# Shaping a nanobody against an isochorismatase family protein

The target is an isochorismatase family protein from Clostridia, possibly a single domain of it.

Target sequence: MKLLVIDMQKGLAIDELYDFDGFMKKVVRLINKARKNNVEVIYFQHDAGAGTGLSAGDEAFEIADRVAPKESEKVYVKTINSCFGNADFVGYLKRSGEKELMIVGLQTDFCIDATIKSAFEKGYKVFVPSGANTTFDNPLLSADKACKYFSEWIWQGSFADCVSFAAALKLLEHN

Starting nanobody, numbered sequentially along the chain: DVQLVESGGGLVQPGGSLRLSCAASESKIILGEIAWYRQGPGEQRELVAVINWLGGLFYADSVKGRFTISRDNAKNMVYLLMSNLRPEDTAVYYCNRVDKQPWGQGTQVTVSS

The predicted pose of the binder on its target:
Amino acid sequence: MKLLVIDMQKGLAIDELYDFDGFMKKVVRLINKARKNNVEVIYFQHDAGAGTGLSAGDEAFEIADRVAPKESEKVYVKTINSCFGNADFVGYLKRSGEKELMIVGLQTDFCIDATIKSAFEKGYKVFVPSGANTTFDNPLLSADKACKYFSEWIWQGSFADCVSFAAALKLLEHN
Amino acid sequence: DVQLVESGGGLVQPGGSLRLSCAASESKIILGEIAWYRQGPGEQRELVAVINWLGGLFYADSVKGRFTISRDNAKNMVYLLMSNLRPEDTAVYYCNRVDKQPWGQGTQVTVSS
Repeated sequence: MKLLVIDMQKGLAIDELYDFDGFMKKVVRLINKARKNNVEVIYFQHDAGAGTGLSAGDEAFEIADRVAPKESEKVYVKTINSCFGNADFVGYLKRSGEKELMIVGLQTDFCIDATIKSAFEKGYKVFVPSGANTTFDNPLLSADKACKYFSEWIWQGSFADCVSFAAALKLLEHN
Repeated sequence: DVQLVESGGGLVQPGGSLRLSCAASESKIILGEIAWYRQGPGEQRELVAVINWLGGLFYADSVKGRFTISRDNAKNMVYLLMSNLRPEDTAVYYCNRVDKQPWGQGTQVTVSS
């Protein structure tokens, strides 16, 4: 199993996110559990382009200190919503022979959703820990309803195994 | 505490066009959703359009096909291009981040023959 930590960047991991404190604590605990049990942790940063404030060289682009990668851990940059848009990541994942992914980070209804669906189409088994992805309110749904809609109505049974946080920790122990 | 300042309103004839501007006061843009709202005389404020940096766009049904929201990231600006304007588009227009409270003064758009 590999743990994918998606777009946990200073400009995105902000306190306007639904359940920000709970979300951050859960992501930190999953990362620490993965490291303790030799589950590879892979990071992604979204680059929105020069001049956007979320591009290489901007403070907002940097991964948040609370979830910072270790020097030995891989960090990929992406310019589209799906992490599978990064060819180096796709090639690495194929060479590794790994078929199970745990996906955490930002945002539920954008990069997380796109990555889950891409991983499913490519034949990966996807685990999604409860409370380990979040988003902002949008004009159609509050953020809490958006998180529930994607996990309970869209992903579960069709694209991913949406597991309790406790079950996610156990999965990282037995991998 | 990013402040957003609206401009570009005015008097225009039906069928005309205006471009509204929304300027952020900070040099670092806060990544999130920027929305245009409007409030007509004696009406409740209504959502008009939303844009975010991930490509999410939303338009109210009353303005679909006539209004275009866009973002110039280099200038830290959000725009609302209003085309084929109608008298019912007469309102004070506000830009704000979704779920943020202090409203600006807005910019008046008046569509009158």

All structures and effects described here come from computational predictions assessed at the binding interface, not from measurements.

## Round 1: Val98Ile and Lys100Asn

With Val98Ile and Lys100Asn, both in the binder's CDR3, predicted binding is essentially unchanged. Val98 only grazes the target's Asp137, whereas the longer isoleucine packs against target Pro139. Meanwhile, Lys100 gives up its packing and salt bridge with target Glu16, and the shorter, neutral asparagine finds no steady partner. A nonpolar gain may offset an electrostatic loss, or both may matter little. The starting design remains the running best.

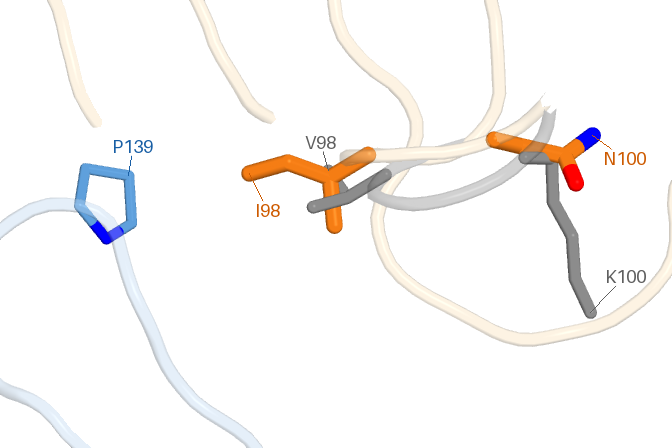
Lys100Asn and Val98Ile with target Pro139, the old binder laid onto the new pose; in the close-ups, old side chains are gray, new ones orange and target residues blue. In every panel, a dashed line is a polar contact in that particular model; some don't hold up in repeat predictions, and the text doesn't count them.

## Round 2: Gly32Val and Gly56Asn

Gly32Val in CDR1 and Gly56Asn in CDR2 are together predicted to improve binding greatly. Gly32 has no stable contact with the target, and Gly56 merely brushes its Phe110. Now Val32 packs against target Phe136, while Asn56 lies against Phe110.

Each mutation places a compact side chain beside an aromatic ring, plausibly filling space that glycine leaves empty. Replacing glycine can also make a loop less flexible. The share of each mutation is unknown, and both are carried forward in the new running best.

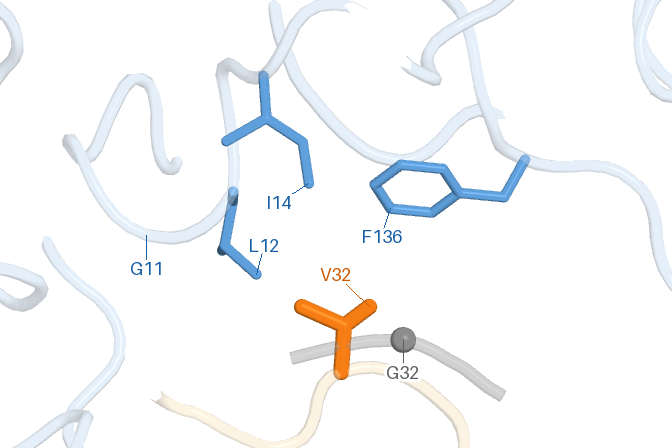
Gly32Val with target Gly11, Leu12, Ile14 and Phe136.

## Round 3: Ile30Ser and Asn52Trp

The design carrying Ile30Ser in CDR1 and Asn52Trp in CDR2 is predicted to bind far worse. In the running best, Ile30 rests on the target's Gly53, Leu54 and Ala60, and Asn52 lightly touches target Phe110. The mutant cannot be placed on the target with confidence, so its contacts cannot be read. Serine may remove a useful hydrophobic anchor, and tryptophan may be too bulky for its site. Neither mutation is kept.

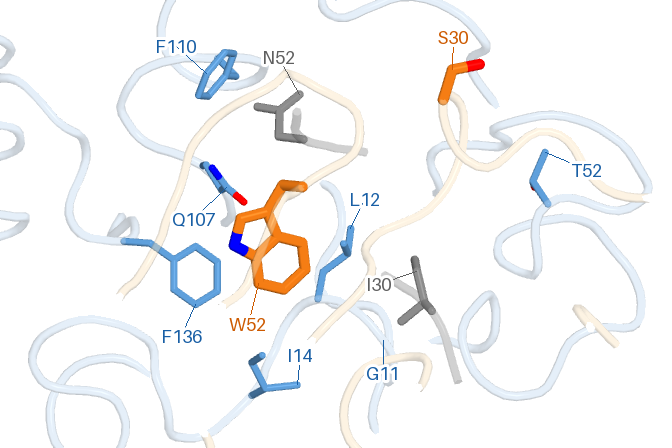
Asn52Trp and Ile30Ser with target Gly11, Leu12, Ile14, Thr52, Gln107, Phe110 and Phe136.

## Round 4: Val50Gly, Asn52Ile and Arg97Tyr

Val50Gly and Asn52Ile in CDR2, combined with Arg97Tyr in CDR3, are predicted to impair binding severely. Again, no reliable binding arrangement emerges. Glycine removes the side chain with which Val50 packs on target Pro139. Asn52 has only its slight contact with Phe110, and Arg97 has no consistent target partner at this stage.

This round shares the loss of Asn52 with the previous one, hinting that the small polar residue helps shape its loop, though the accompanying mutations could explain both results. The running best stands.

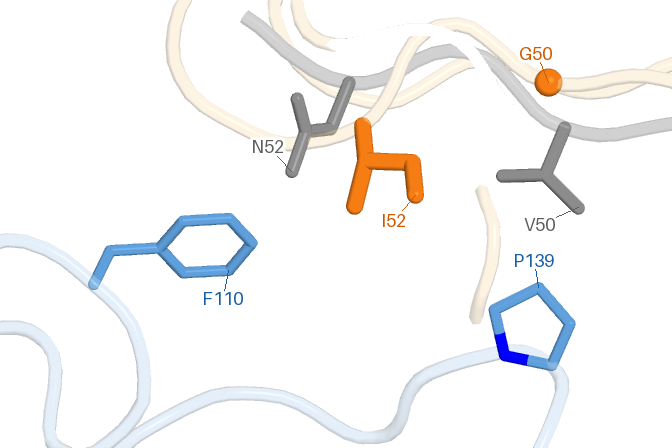
Asn52Ile and Val50Gly with target Phe110 and Pro139.

## Round 5: Val98Phe

On its own, Val98Phe is predicted to boost binding. In the running best, this CDR3 valine makes no lasting contact with the target. Phenylalanine reaches the target's Ile14, Glu16 and Phe136, the last of which also meets binder Val32. The gain belongs to this single mutation, probably because the ring spans a gap and covers nonpolar surface beyond valine's reach. Phe98 joins the running best.

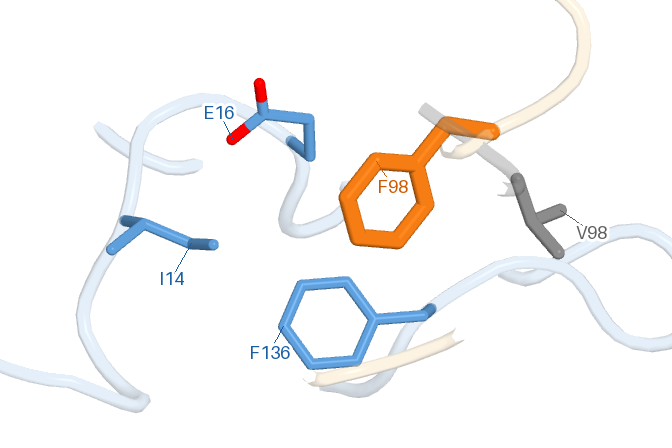
Val98Phe with target Ile14, Glu16 and Phe136.

## Round 6: Ile29Val, Ile30Phe and Asp99Asn

After Ile29Val and Ile30Phe in CDR1 and Asp99Asn in CDR3, predicted binding is stronger. Ile30 sits against the target's Gly11, Leu54 and Ala60; Phe30 keeps these partners and extends to Leu12 and Gly53. Target glycines leave their backbone exposed, offering a surface that should suit a flat ring.

Ile29 and Asp99 have no regular contacts, and their replacements only skim the target, Val29 at Thr52 and Asn99 at Asp137. Removing the negative charge at position 99 may nevertheless ease repulsion from Asp137.

Elsewhere in the binder, Trp53 gains packing on target Ala48, and Arg97 forms a salt bridge with Glu16. Phe98 leaves Ile14, Glu16 and Phe136 to lie along target Asp137, Asn138 and Pro139. With so much changing, no one mutation can take the credit. All three enter the running best.

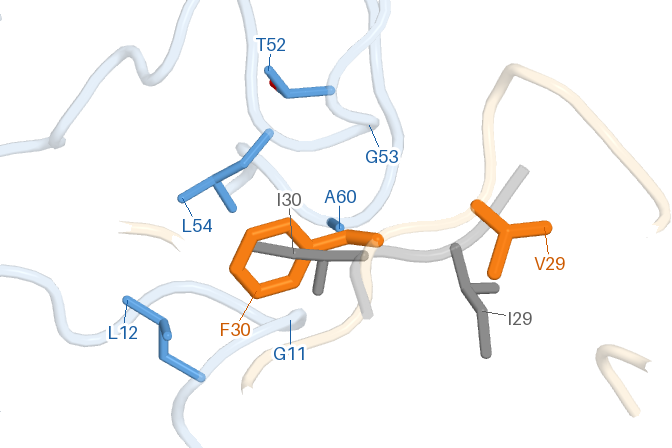
Ile30Phe and Ile29Val with target Gly11, Leu12, Thr52, Gly53, Leu54 and Ala60.

## Round 7: Ser27Glu, Phe58Ile and Phe98Trp

The predicted effect of Ser27Glu, Phe58Ile and Phe98Trp is strongly negative. Position 27 in CDR1 has no steady target contact with either side chain, and Trp98 meets the same Asp137 to Pro139 stretch as Phe98. The visible loss is in CDR2, where Phe58 covers the target's Pro139 and Leu140 but isoleucine retains only Pro139.

Aromatic rings stack well on proline, so losing this one is a plausible cause. The added charge or the bulkier tryptophan could also contribute. The mutations are discarded.

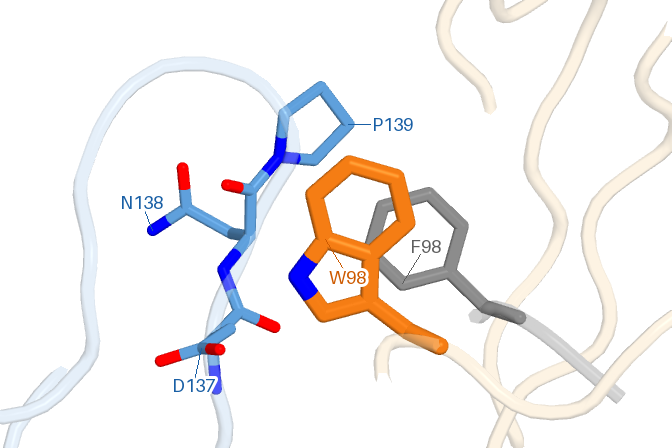
Phe98Trp with target Asp137, Asn138 and Pro139.

## Round 8: Lys28Thr, Val32Met and Leu54His

Lys28Thr and Val32Met in CDR1, with Leu54His in CDR2, are predicted to diminish binding sharply. Thr28 loses the lysine's faint contact with target Gly53, and Met32 fails to keep the valine's packing on Phe136. Like the binder leucine it replaces, His54 lies against target Phe110, and it adds hydrogen bonds to Asn81 and Gln107.

The binder also shifts on the target. Its Phe30 lets go of Gly11, Leu12 and Gly53, while its Leu31 moves onto target Gly11 and Leu54. The new hydrogen bonds, which must compete with water, apparently cannot make up for the disturbed packing. The running best is unchanged.

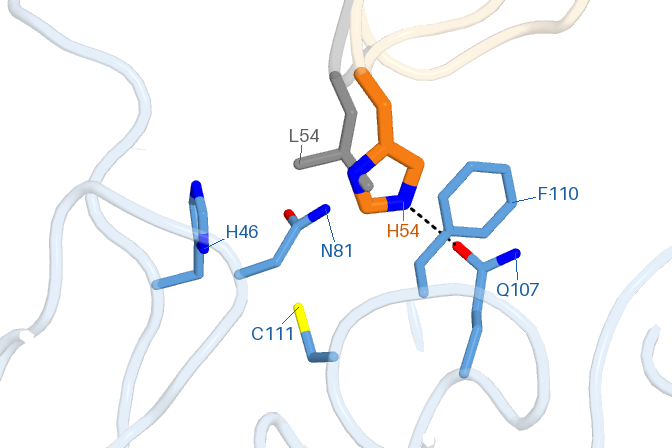
Leu54His with target His46, Asn81, Gln107, Phe110 and Cys111.

## Round 9: Glu33Thr and Leu54Gln

With Glu33Thr in CDR1 and Leu54Gln in CDR2, predicted binding is weaker. Glu33 makes glancing contact with the target's Phe136, Asp137 and Asn138, which threonine does not maintain. Gln54 still packs on target Phe110, but presents a polar amide where leucine offers only hydrocarbon.

Binder Phe30 loses target Gly11, Leu12 and Leu54, with binder Leu31 taking over at Gly11 and Leu54. Both polar replacements at binder position 54 thus accompany a displaced Phe30, although neither is tested alone. This pair is set aside.

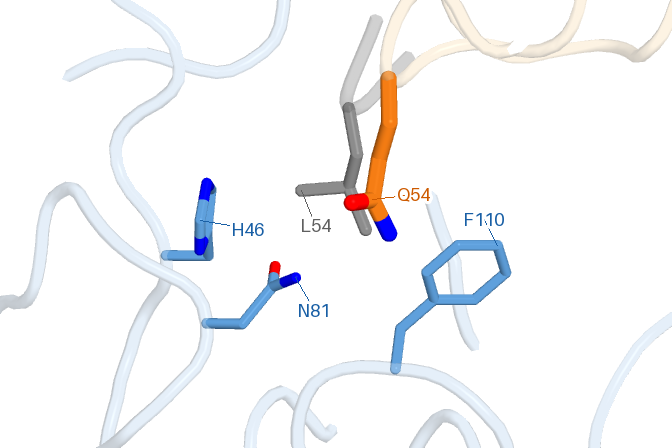
Leu54Gln with target His46, Asn81 and Phe110.

## Round 10: Phe30Leu and Phe58Gln

A binder with Phe30Leu and Phe58Gln is predicted to bind much worse than the running best. Leu30 holds none of the ring's contacts with target Gly11, Leu12, Gly53, Leu54 and Ala60, suggesting that shape matters here as well as hydrophobicity. Gln58 still reaches target Pro139 and Leu140, though an amide is probably a poorer cover for these nonpolar residues. Either change could drive the decline, and both phenylalanines stay.

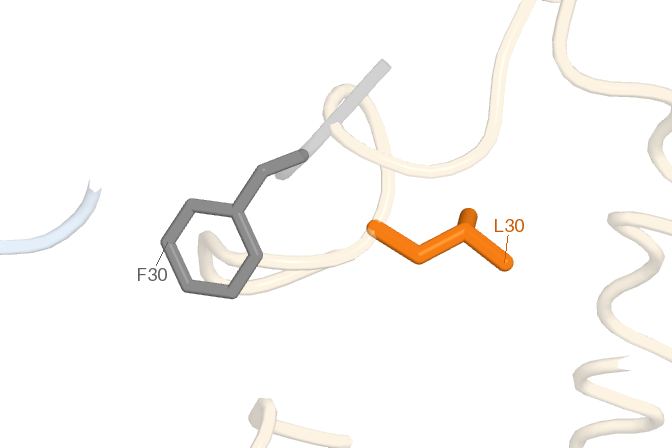
Phe30Leu, with the old binder laid onto the new pose and no target residue close enough to be drawn.

## Round 11: Lys28Ser, Phe30Ile and Lys100Arg

Lys28Ser, Phe30Ile and Lys100Arg are jointly predicted to impair binding. Ser28 grazes target Gly53 just as lysine does, and Arg100 preserves the packing and salt bridge with Glu16. The restored Ile30 contacts the target's Gly11, Thr52 and Leu54 but misses Leu12, Gly53 and Ala60. Since the other mutations conserve their contacts, reduced coverage at position 30 is the likeliest explanation. None of the three is adopted.

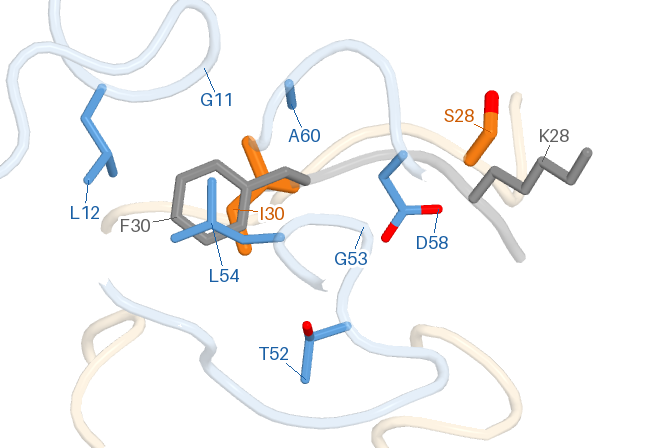
Phe30Ile and Lys28Ser with target Gly11, Leu12, Thr52, Gly53, Leu54, Asp58 and Ala60.

## Round 12: Val32Asn, Glu33Pro and Asn56Leu

For Val32Asn, Glu33Pro and Asn56Leu, the predicted effect is large and negative. Where Val32 packs against target Phe136, the polar Asn32 only brushes Ile14, Glu16 and Phe136. Pro33 packs on Phe136 in place of the glutamate's light contacts, and Leu56 keeps the asparagine's contact with Phe110.

Binder Asn99 gains a hydrogen bond to target Asp137, but Phe30 again slips off Gly11, Leu12 and Gly53 as Leu31 settles on target Gly11 and Leu54. Proline's constrained backbone or the loss of valine may reshape CDR1. The running best is retained.

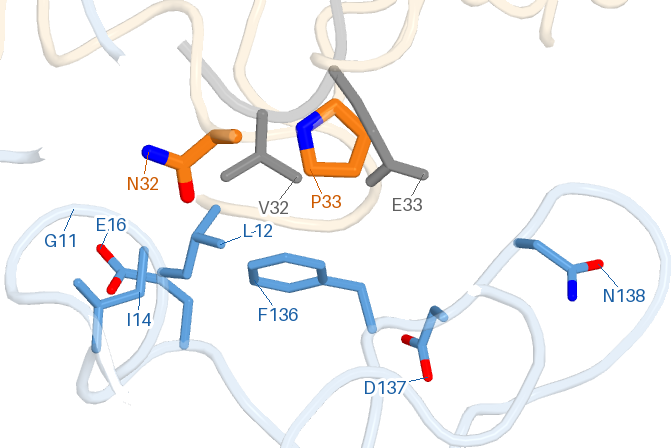
Val32Asn and Glu33Pro with target Gly11, Leu12, Ile14, Glu16, Phe136, Asp137 and Asn138.

## Round 13: Phe30Ser and Lys100Leu

Predicted binding becomes far weaker with Phe30Ser and Lys100Leu. Ser30 trades the ring's broad footprint for contact with target Thr52, including a hydrogen bond to its backbone. The uncharged Leu100 loses the salt bridge and hardly meets Glu16.

The binder repositions, bringing Leu31 onto target Gly53 and Leu54 and letting Asn99 hydrogen-bond to Asp137. Binder Val32, Trp53 and Asn73 lose their packing on target Phe136, Ala48 and Thr52, respectively. Because the design in round 1 tolerates losing Lys100, the missing ring is the stronger suspect, although that earlier background differs. Neither mutation is carried forward.

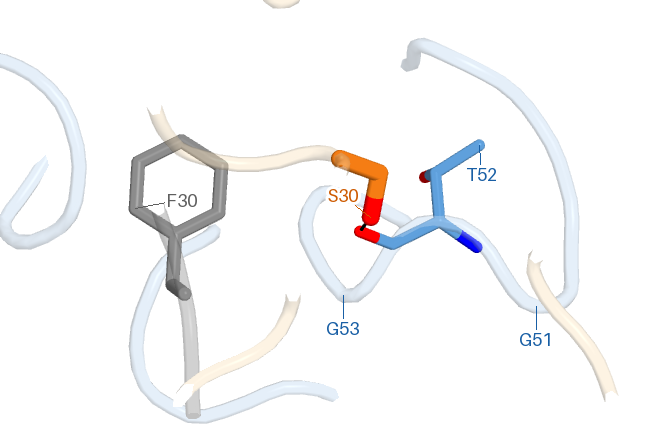
Phe30Ser with target Gly51, Thr52 and Gly53, the old binder laid onto the new pose.

## Round 14: Trp53Thr

The single CDR2 mutation Trp53Thr is predicted to diminish binding greatly. Trp53 packs against the target's Leu12, His46, Ala48 and Leu54 and hydrogen-bonds to Gln107. Threonine keeps only Leu12.

CDR1 changes too: Phe30 loses target Leu12, Gly53 and Leu54 and gains Lys10, while Val32 and Glu33 pick up packing on target Ile14 and Phe136, respectively. Tryptophan combines a broad nonpolar face with a hydrogen-bond donor, and it appears both to fill this site and to help seat Phe30. It remains in the running best.

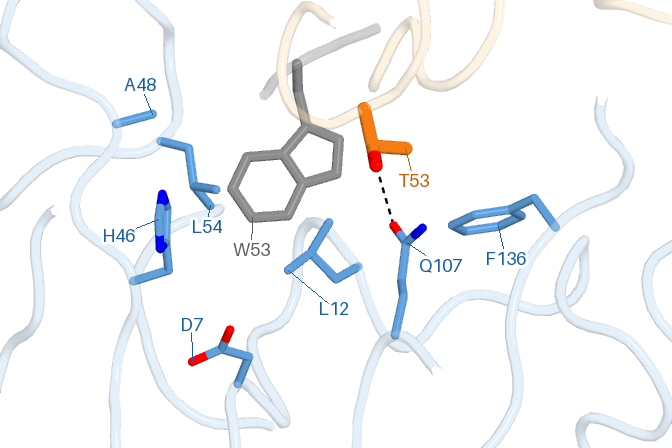
Trp53Thr with target Asp7, Leu12, His46, Ala48, Leu54, Gln107 and Phe136.

## Round 15: Phe58Tyr and Lys100Arg

Phe58Tyr and Lys100Arg leave predicted binding about the same. Tyrosine covers target Pro139 and Leu140 as phenylalanine does, and arginine maintains the lysine's packing and salt bridge with Glu16. Each preserves what seems to be the useful feature, an aromatic ring or a long, positively charged side chain. With no clear advantage, the running best stays.

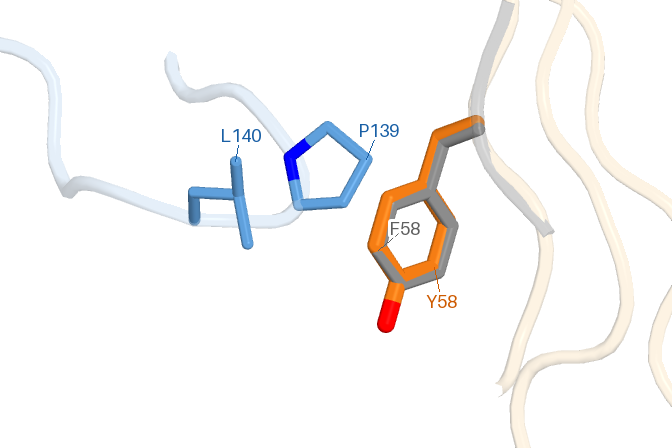
Phe58Tyr with target Pro139 and Leu140.

## What this target wants from a binder

The best design overall comes from round 6 and carries Ile29Val, Ile30Phe, Gly32Val, Gly56Asn, Val98Phe and Asp99Asn. It is predicted to bind far better than the starting nanobody, and its interface is modelled with confidence.

Final sequence: DVQLVESGGGLVQPGGSLRLSCAASESKVFLVEIAWYRQGPGEQRELVAVINWLGNLFYADSVKGRFTISRDNAKNMVYLLMSNLRPEDTAVYYCNRFNKQPWGQGTQVTVSS

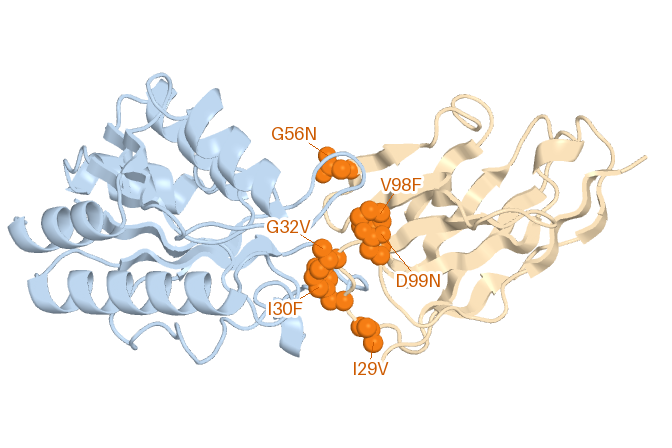
The whole final complex, with the target in pale blue, the binder in pale orange and the side chains that differ from the start as orange spheres.

The predictions favor aromatic side chains spread over the target's loops. Single mutations give the firmest support to binder Trp53, which packs near target Leu12 and His46 and hydrogen-bonds to Gln107, and to Phe98, which finally lies along Asp137 to Pro139. Combined mutations point to phenylalanine at position 30, over target Gly11, Leu12, Gly53, Leu54 and Ala60, and to phenylalanine or tyrosine at 58, over Pro139 and Leu140.

Around these rings, the predictions favor compact packing: binder Val32 on target Phe136, binder Leu54 and Asn56 on Phe110, and binder Val50 on Pro139. Framework residues Leu47 and Asn73, never varied, add contacts with target Pro139 and Thr52, respectively. Binder Arg97 and either lysine or arginine at 100 complement target Glu16, though the charge at 100 may be dispensable. A neutral residue at 99 appears to suit the nearby Asp137.

The predictions argue against shrinking Trp53 and, less directly, against removing the rings at 30 and 58, replacing Val32, making binder position 54 polar or putting a hydrophobic residue in place of Asn52. Above all, they disfavor changes that unseat Phe30, even when new hydrogen bonds form in exchange.